# Designing a minibinder against pancreas/duodenum homeobox protein 1

The target is a bacterial protein annotated as pancreas/duodenum homeobox protein 1, or possibly one domain of it. The binder is a helical protein of 82 residues.

Target sequence: MQAPDTNTFAALFERETLDRIFPADRADRFFEALLGDPEEGAYDIRLRYNSFQNGQLLFDLELHQRPKKCLACNLTYGLPTVFARHPIINVQEVVDQIGRLLEGRGHCKGWTLGATQERSRKLHIVPLIIDWEA

Starting binder: NEDDEERAELREEFYRLLAAVLNAVAIYLKEAGGYKLRLLKRIRERLDEFEEEAKNMSLEELRKAYENADMLYILFEGMFAR

The two are predicted to dock like this:
Amino acid sequence: MQAPDTNTFAALFERETLDRIFPADRADRFFEALLGDPEEGAYDIRLRYNSFQNGQLLFDLELHQRPKKCLACNLTYGLPTVFARHPIINVQEVVDQIGRLLEGRGHCKGWTLGATQERSRKLHIVPLIIDWEA
Amino acid sequence: NEDDEERAELREEFYRLLAAVLNAVAIYLKEAGGYKLRLLKRIRERLDEFEEEAKNMSLEELRKAYENADMLYILFEGMFAR
């Protein structure tokens, strides 16, 4: 079995594909569950590919501030623990779908979420780290 | 039956969790302004709704409500703890 390379993964993990894996409505459903109203949500959540490094696939759960909201006010540093358990975010399902795209090239062994990182005032990310086996 | 006993036990645990989250919210409300104040007031309202709804929740509904309250607590504890 040939080892995958960066160009192969980039071609598999285009934005449109990842938006099907993690649809934009999950953020609204998450805020409806958490706050009782999707309009109370301060951010959209998008899944984006980062890289393949050291046997790991790296993705970002991007938290994009919505208009007239305050992303920094919304407790994003607790999100890795919450997202890892939340049935609506459902990270295990996301990893399963990524694994199906990789069928024949290897498989996903396990995953974890990294600490929230502030990229800007309007963008925070929660890293999704997937252990890969060829 | 055992489902009724489990539901009663979980409801008691849920009320204790709600009290902990409501206390955390109340502490932060004293220092909040602007957007944070509105958000915290909405969360308090949601928790009050859960407390009332729990009286009539099925076991499945109560498990879901408990998990949501626990996740709110994790978010607040990470923010409010020093």

The target's site has a hydrophobic centre formed by Leu34, Leu35, Leu75, Leu79 and Val82, with Glu40, Cys73, Arg85 and His86 around it. The binder meets it with helices 2 and 3 and the loop preceding helix 2. Both chains have a Leu75 and a Gly78, and mutations are always in the binder.

All structures and binding outcomes here are predictions, with no measurements behind them. Each mutant is made from, and compared with, the best design so far, called the template.

## Mutant 1: positions 42, 72 and 75

We put tyrosine in place of Arg42 (helix 2) and isoleucine in place of both Leu72 and Leu75 (helix 3). Arg42 hydrogen-bonds to the target's Leu35 backbone and touches its Glu40. Binder Leu72 rests on target Leu34, and binder Leu75 on target Leu75, Gly78, Leu79 and Val82.

The mutant ranks far lower, and no reliable complex emerges. Losing the hydrogen bond may matter, as may branching near the helix backbone, but the effects cannot be separated.

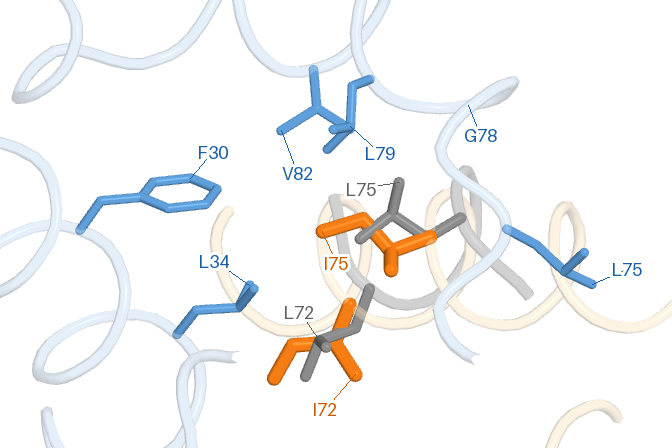
Isoleucine in place of binder Leu72 and Leu75, with old side chains gray, new ones orange, and target residues including Leu34, Leu79 and Val82 blue. Throughout, dashed lines are the polar contacts of just the one model drawn; some don't hold up in repeat predictions, and the text doesn't count them.

## Mutant 2: positions 46, 67 and 72

Next come leucine in place of Arg46, glycine in place of Glu67 and lysine in place of Leu72. From helix 2, Arg46 touches target Leu35 and Gly36. From helix 3, Glu67 forms a salt bridge with target Arg85, and Leu72 covers target Leu34.

Predicted affinity falls steeply, leaving the binder's placement uncertain. A charge against hydrophobic target Leu34 is one plausible cause, and glycine may also loosen helix 3.

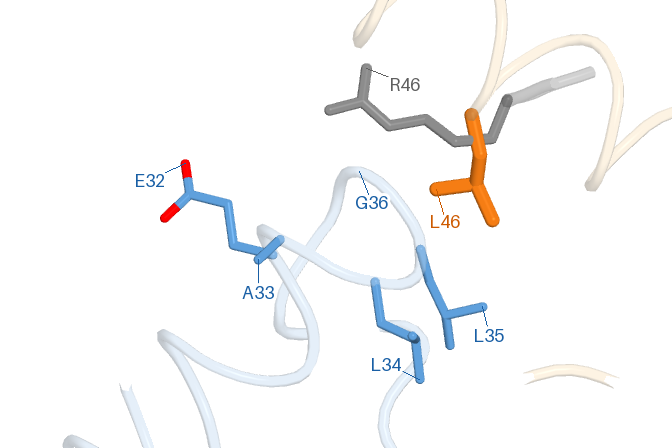
Leucine in place of Arg46, overlaid on the template's pose, near target Leu34, Leu35 and Gly36.

## Mutant 3: positions 38, 72 and 75

This mutant has tyrosine in place of Arg38, methionine in place of Leu72 and histidine in place of Leu75. Arg38, in helix 2, pairs with target Glu40 but lies near the like-charged target Lys69. Both leucines face the hydrophobic centre.

It ranks far lower, again without a dependable bound structure. Polar histidine probably suits that centre poorly, though the other mutations may contribute.

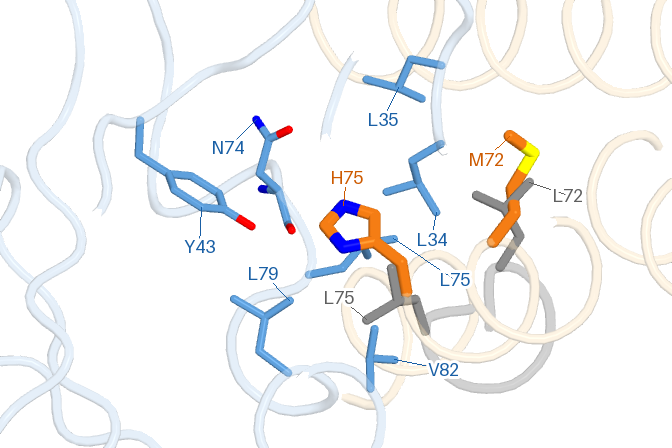
Histidine in place of binder Leu75 and methionine in place of Leu72, overlaid on the template's pose, near target Leu34, Leu75 and Val82.

## Mutant 4: positions 7, 67 and 71

Here we have alanine in place of Arg7, threonine in place of Glu67 and serine in place of Met71. Arg7, in helix 1, has no lasting target contact. Glu67 pairs with target Arg85, while Met71, a turn further along helix 3, touches target Val82, Arg85 and His86.

The combination is predicted to boost binding greatly and becomes the template. Thr67 grazes target His86 and Pro87, and Ser71 keeps only target Val82. Binder Phe76 leaves target Leu75, but two hydrogen bonds appear: binder Arg46 to the target's Leu34 backbone, and binder Asn68 to target His86. Smaller side chains may let the helices settle more favorably, although no single mutation can be credited.

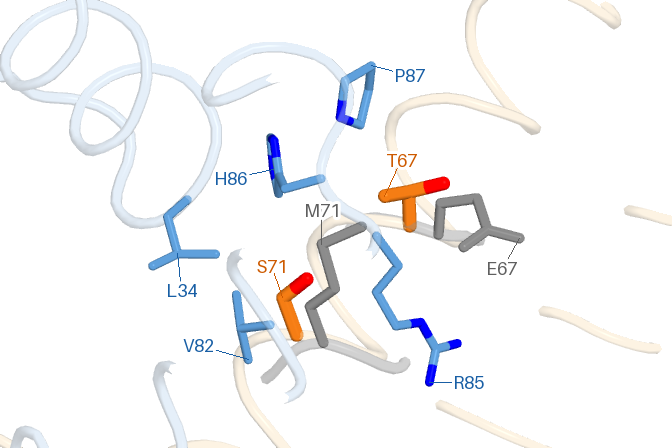
Serine in place of Met71 and threonine in place of Glu67, beside target Val82, Arg85, His86 and Pro87.

## Mutant 5: positions 35, 42 and 74

The mutations are arginine in place of Tyr35, leucine in place of Arg42 and glutamate in place of Ile74. Loop residue Tyr35 touches target Lys69, Cys70 and Cys73. Arg42 bonds to the target's Leu35 backbone, and Ile74, in helix 3, lies against target Gly78, Thr81 and Val82.

Predicted affinity falls sharply. Arg35 loses target Lys69, Leu42 retains only target Glu40, and Glu74 loses target Gly78. The missing hydrogen bond and a charge beside valine are both likely costs.

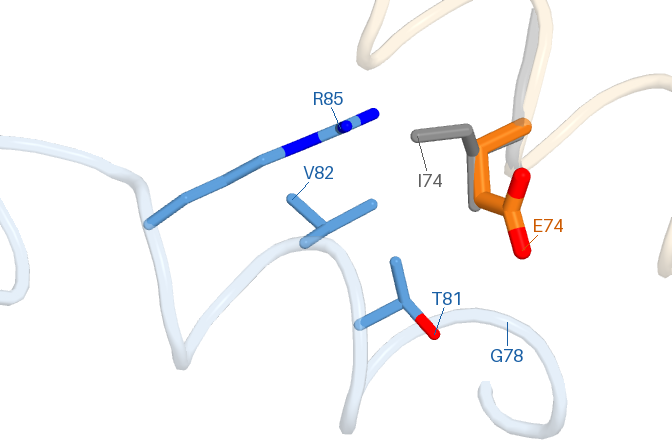
Glutamate in place of Ile74, with target Gly78, Thr81, Val82 and Arg85.

## Mutant 6: position 75

A single mutation puts threonine in place of binder Leu75, which sits against target Gly78, Leu79 and Val82.

The mutant ranks far lower. Thr75 only brushes target Asn74, Leu75, Leu79 and Val82, and binder Asn68 loses its packing against target Leu34. Threonine is shorter and more polar, so it probably underfills this hydrophobic space.

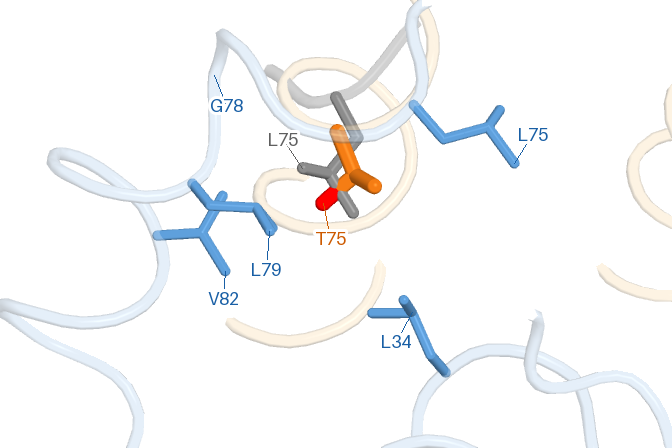
Threonine in place of binder Leu75, facing target Leu75, Gly78, Leu79 and Val82.

## Mutant 7: position 39

Now consider isoleucine in place of Leu39, a helix 2 residue that leans on target Leu75.

Predicted affinity rises, and Ile39 joins the template. It makes light contact with target Leu35 and Leu75. Its shape may fit better between them, but such faint contacts do not clearly explain the gain.

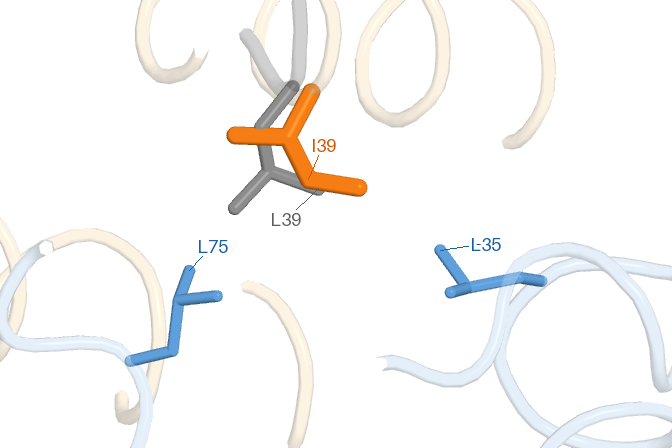
Isoleucine in place of Leu39, with target Leu35 and Leu75.

## Mutant 8: positions 12, 38 and 79

This mutant carries alanine in place of Glu12, tyrosine in place of Arg38 and lysine in place of Met79. Neither Glu12 (helix 1) nor Arg38 consistently contacts the target in this template. Met79, in helix 3, touches target Leu75.

It ranks lower. Yet Tyr38 hydrogen-bonds to target Glu40 and Lys79 to the target's Ala72 backbone, and binder Leu75 and Phe80 gain contact with target Leu75. These gains may be outweighed by holding lysine's charge against that same leucine, or by binder Arg42 losing its packing against target Leu35.

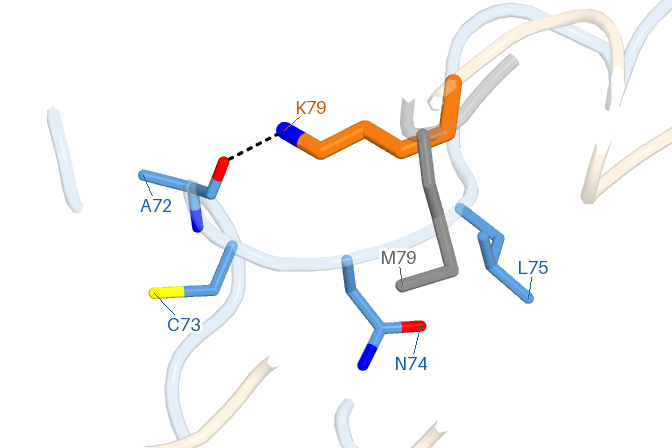
Lysine in place of Met79, near target Ala72 and Leu75.

## Mutant 9: positions 50, 70 and 75

We take isoleucine in place of Phe50, asparagine in place of Asp70 and isoleucine in place of Leu75. Phe50 (helix 2) grazes target Ala33, Asp70 (helix 3) pairs with target Arg85, and binder Leu75 meets target Gly78, Leu79 and Val82.

The set is predicted to diminish binding greatly. Ile50 and Asn70 hold no stable contacts, Ile75 touches target Leu34 and Leu79, and binder Asn68 slips off target Leu34. Isoleucine apparently cannot reproduce leucine's fit at 75, though the lost salt bridge may also count.

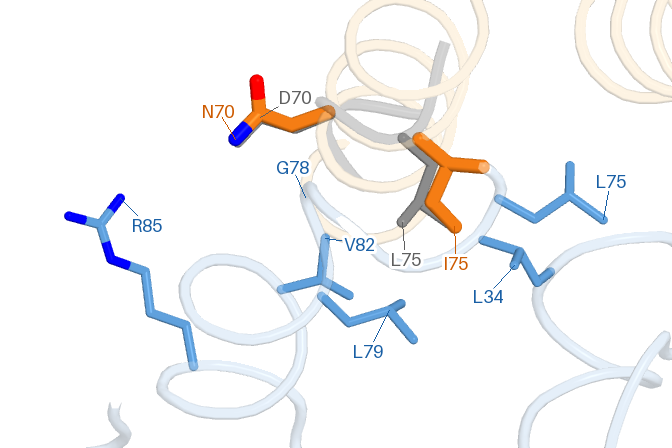
Isoleucine in place of binder Leu75 and asparagine in place of Asp70, with target Leu34, Leu79, Val82 and Arg85.

## Mutant 10: positions 36, 38 and 79

The mutations are leucine in place of Lys36, alanine in place of Arg38 and phenylalanine in place of Met79. Lys36, at the start of helix 2, touches target Cys73. Arg38 has no steady partner, and Met79 touches target Leu75.

Predicted affinity falls a long way. Phe79 stays on target Leu75 and binder Ile39 gains target Asn74, but Leu36 disengages and binder Tyr35 loses target Lys69. A looser hold around the loop is a possible cause.

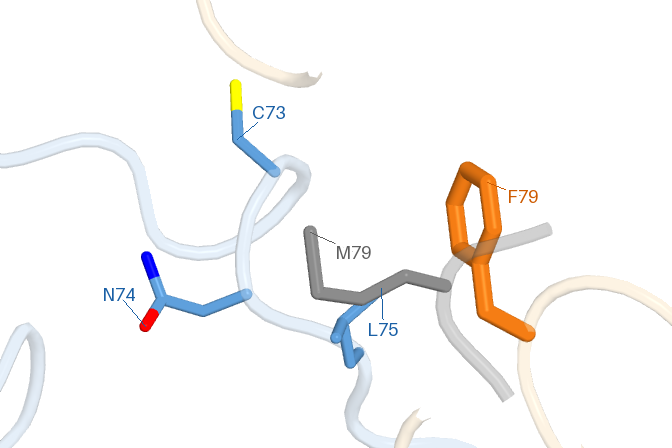
Phenylalanine in place of Met79, beside target Cys73, Asn74 and Leu75.

## Mutant 11: positions 3, 35 and 58

Next are asparagine in place of Asp3, proline in place of Tyr35 and aspartate in place of Ser58. Asp3 (helix 1) and Ser58 (a loop) lack regular target contacts. Tyr35 spreads over target Lys69, Cys70, Cys73 and Leu75.

The mutant ranks higher, and all three mutations enter the template. Pro35 touches only target Cys73, but its neighbour Lys36 now hydrogen-bonds to the target backbone at Ala72 and Asn74 and lies along target Leu75. Rigid proline may orient the lysine, though it is not tested alone.

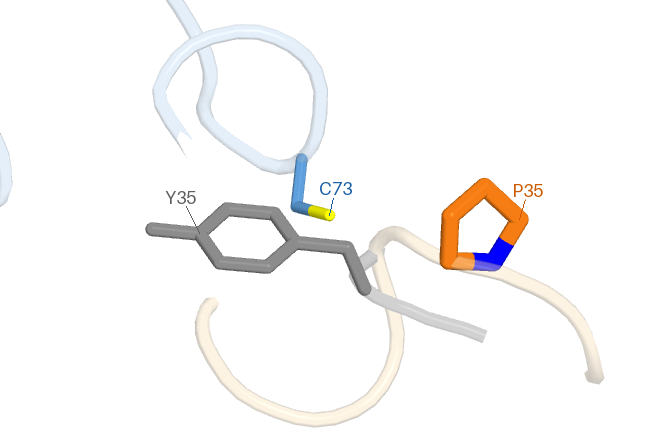
Proline in place of Tyr35 near target Cys73, with the previous binder overlaid on the new pose.

## Mutant 12: positions 35, 43 and 78

This mutant has alanine in place of Pro35, valine in place of Ile43 and alanine in place of Gly78. Pro35 touches target Cys73. Ile43 (helix 2) skims target Leu35 and Leu75, and binder Gly78 (helix 3) skims target Tyr77 and Gly78.

It ranks far lower. Ala35 keeps target Cys73, Val43 grazes only target Leu35, and Ala78 presses on target Tyr77. Binder Lys36 loses both hydrogen bonds and its contact with target Leu75, consistent with proline having positioned it.

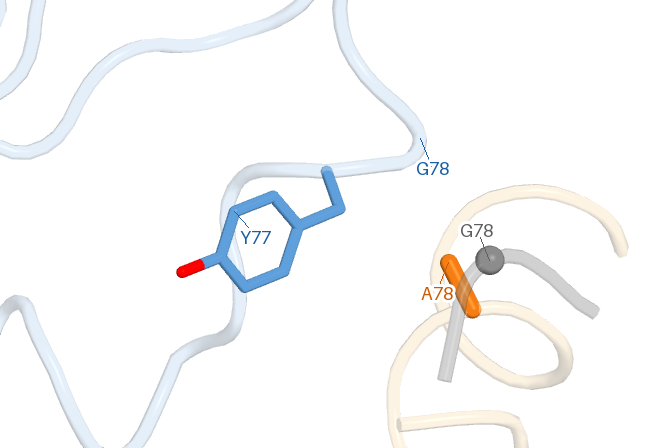
Alanine in place of binder Gly78, opposite target Tyr77 and Gly78.

## Mutant 13: positions 43, 68 and 82

Here we put proline in place of Ile43, tryptophan in place of Asn68 and glutamine in place of Arg82. Ile43 lightly touches target Leu35 and Leu75. Asn68, in helix 3, sits against target Ala33 and Leu34 and bonds to target His86. The terminal Arg82 rests on target Tyr77.

Predicted affinity falls heavily, and no trustworthy complex results. Proline probably disrupts helix 2, and tryptophan may be too bulky for asparagine's space.

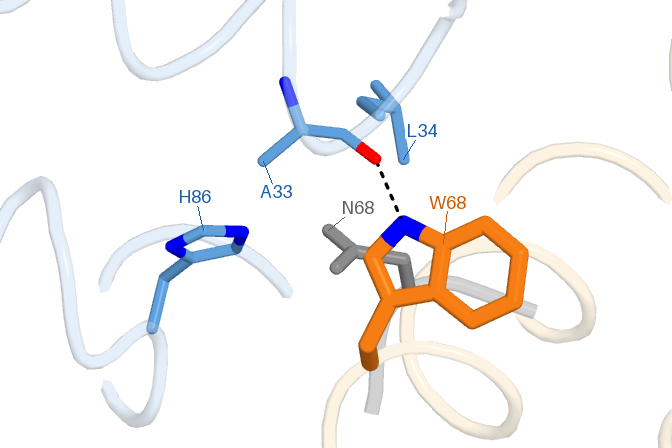
Tryptophan in place of Asn68, with target Ala33, Leu34 and His86.

## Mutant 14: positions 42, 72 and 74

The mutations are glutamate in place of Arg42, lysine in place of Leu72 and methionine in place of Ile74. Arg42 engages target Leu35 and Glu40, Leu72 covers target Leu34, and Ile74 meets target Gly78, Thr81 and Val82.

Together they are predicted to diminish binding severely, with no well-defined docking. Glu42 may repel target Glu40, and lysine again brings a charge to a hydrophobic contact.

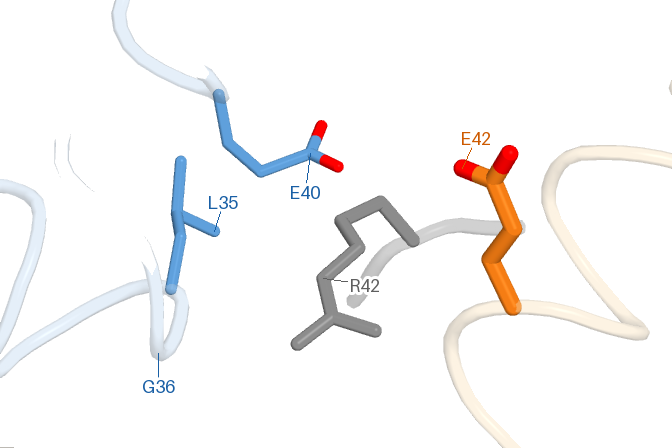
Glutamate in place of Arg42, overlaid on the template's pose, near target Leu35, Gly36 and Glu40.

## Mutant 15: positions 36, 68 and 78

We try glycine in place of Lys36, aspartate in place of Asn68 and alanine in place of Gly78. Lys36 bonds to the target backbone at Ala72 and Asn74, Asn68 bonds to target His86, and binder Gly78 skims target Tyr77 and Gly78.

The mutant ranks far lower. Asp68 preserves asparagine's contacts and Ala78 meets target Tyr77, but Gly36 merely brushes target Cys73. Binder Ile39 loses target Leu75, and binder Ile74 loses target Gly78. Removing lysine's hydrogen bonds is a likely cost, and alanine's methyl group may nudge helix 3 outward.

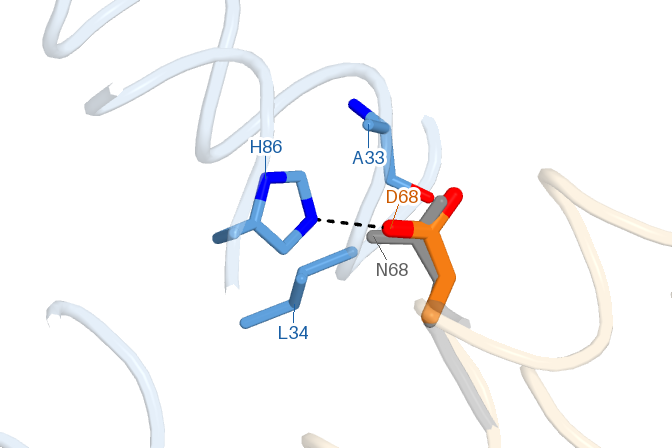
Aspartate in place of Asn68, with target Ala33, Leu34 and His86.

## Mutant 16: positions 35, 55 and 71

This mutant carries glutamate in place of both Pro35 and Lys55, and aspartate in place of Ser71. Pro35 touches target Cys73, Ser71 touches target Val82, and Lys55 (helix 2) has no persistent target contact.

Predicted affinity falls sharply. Glu35 and Asp71 keep the old contacts, and Asp71 adds a salt bridge to target Arg85. However, binder Lys36 loses its hydrogen bonds and packing, as in mutant 12, again suggesting that proline holds it in place.

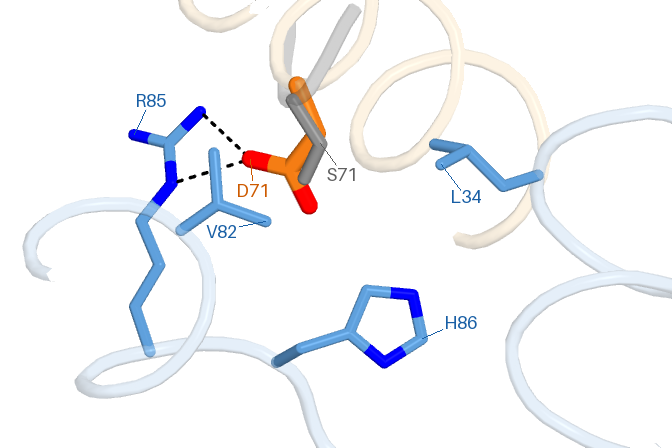
Aspartate in place of Ser71, near target Val82, Arg85 and His86.

## The resulting design

The best design is mutant 11, which ranks far higher than the starting binder. It combines Ala7, Thr67 and Ser71 from mutant 4 and Ile39 from mutant 7 with its own Asn3, Pro35 and Asp58.

Final binder: NENDEEAAELREEFYRLLAAVLNAVAIYLKEAGGPKLRILKRIRERLDEFEEEAKNMDLEELRKAYTNADSLYILFEGMFAR

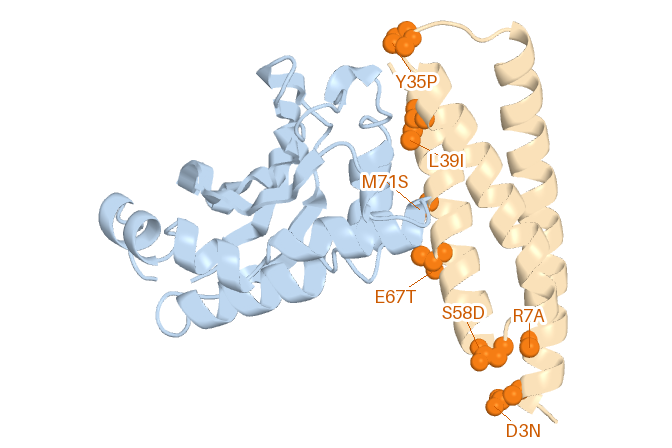
The final complex, with the target pale blue, the binder pale orange, and side chains that differ from the start as orange spheres.

## What this target wants from a binder

The predictions favor a nonpolar face on binder helix 3: Leu72 against target Leu34, Ile74 and Leu75 around target Val82, and Met79 against target Leu75. Single mutations support leucine over threonine at binder position 75 and isoleucine over leucine at 39. Small, neutral residues at 67 and 71 are favored, though only as part of a combined change.

Around this core, the favored design hydrogen-bonds to the target backbone through the long, basic side chains of binder Lys36, Arg42 and Arg46, with Pro35 apparently positioning the lysine. Binder Asn68 bonds to target His86, and binder Arg38 pairs with target Glu40.

Mostly on the evidence of combined mutations, the predictions disfavor polar or charged residues at binder positions 72, 74, 75 and 79, replacement of Pro35, Lys36 or Arg42, proline within helix 2, and added bulk at 68 or 78. An extra hydrogen bond or salt bridge need not raise predicted affinity when existing contacts are lost along the way.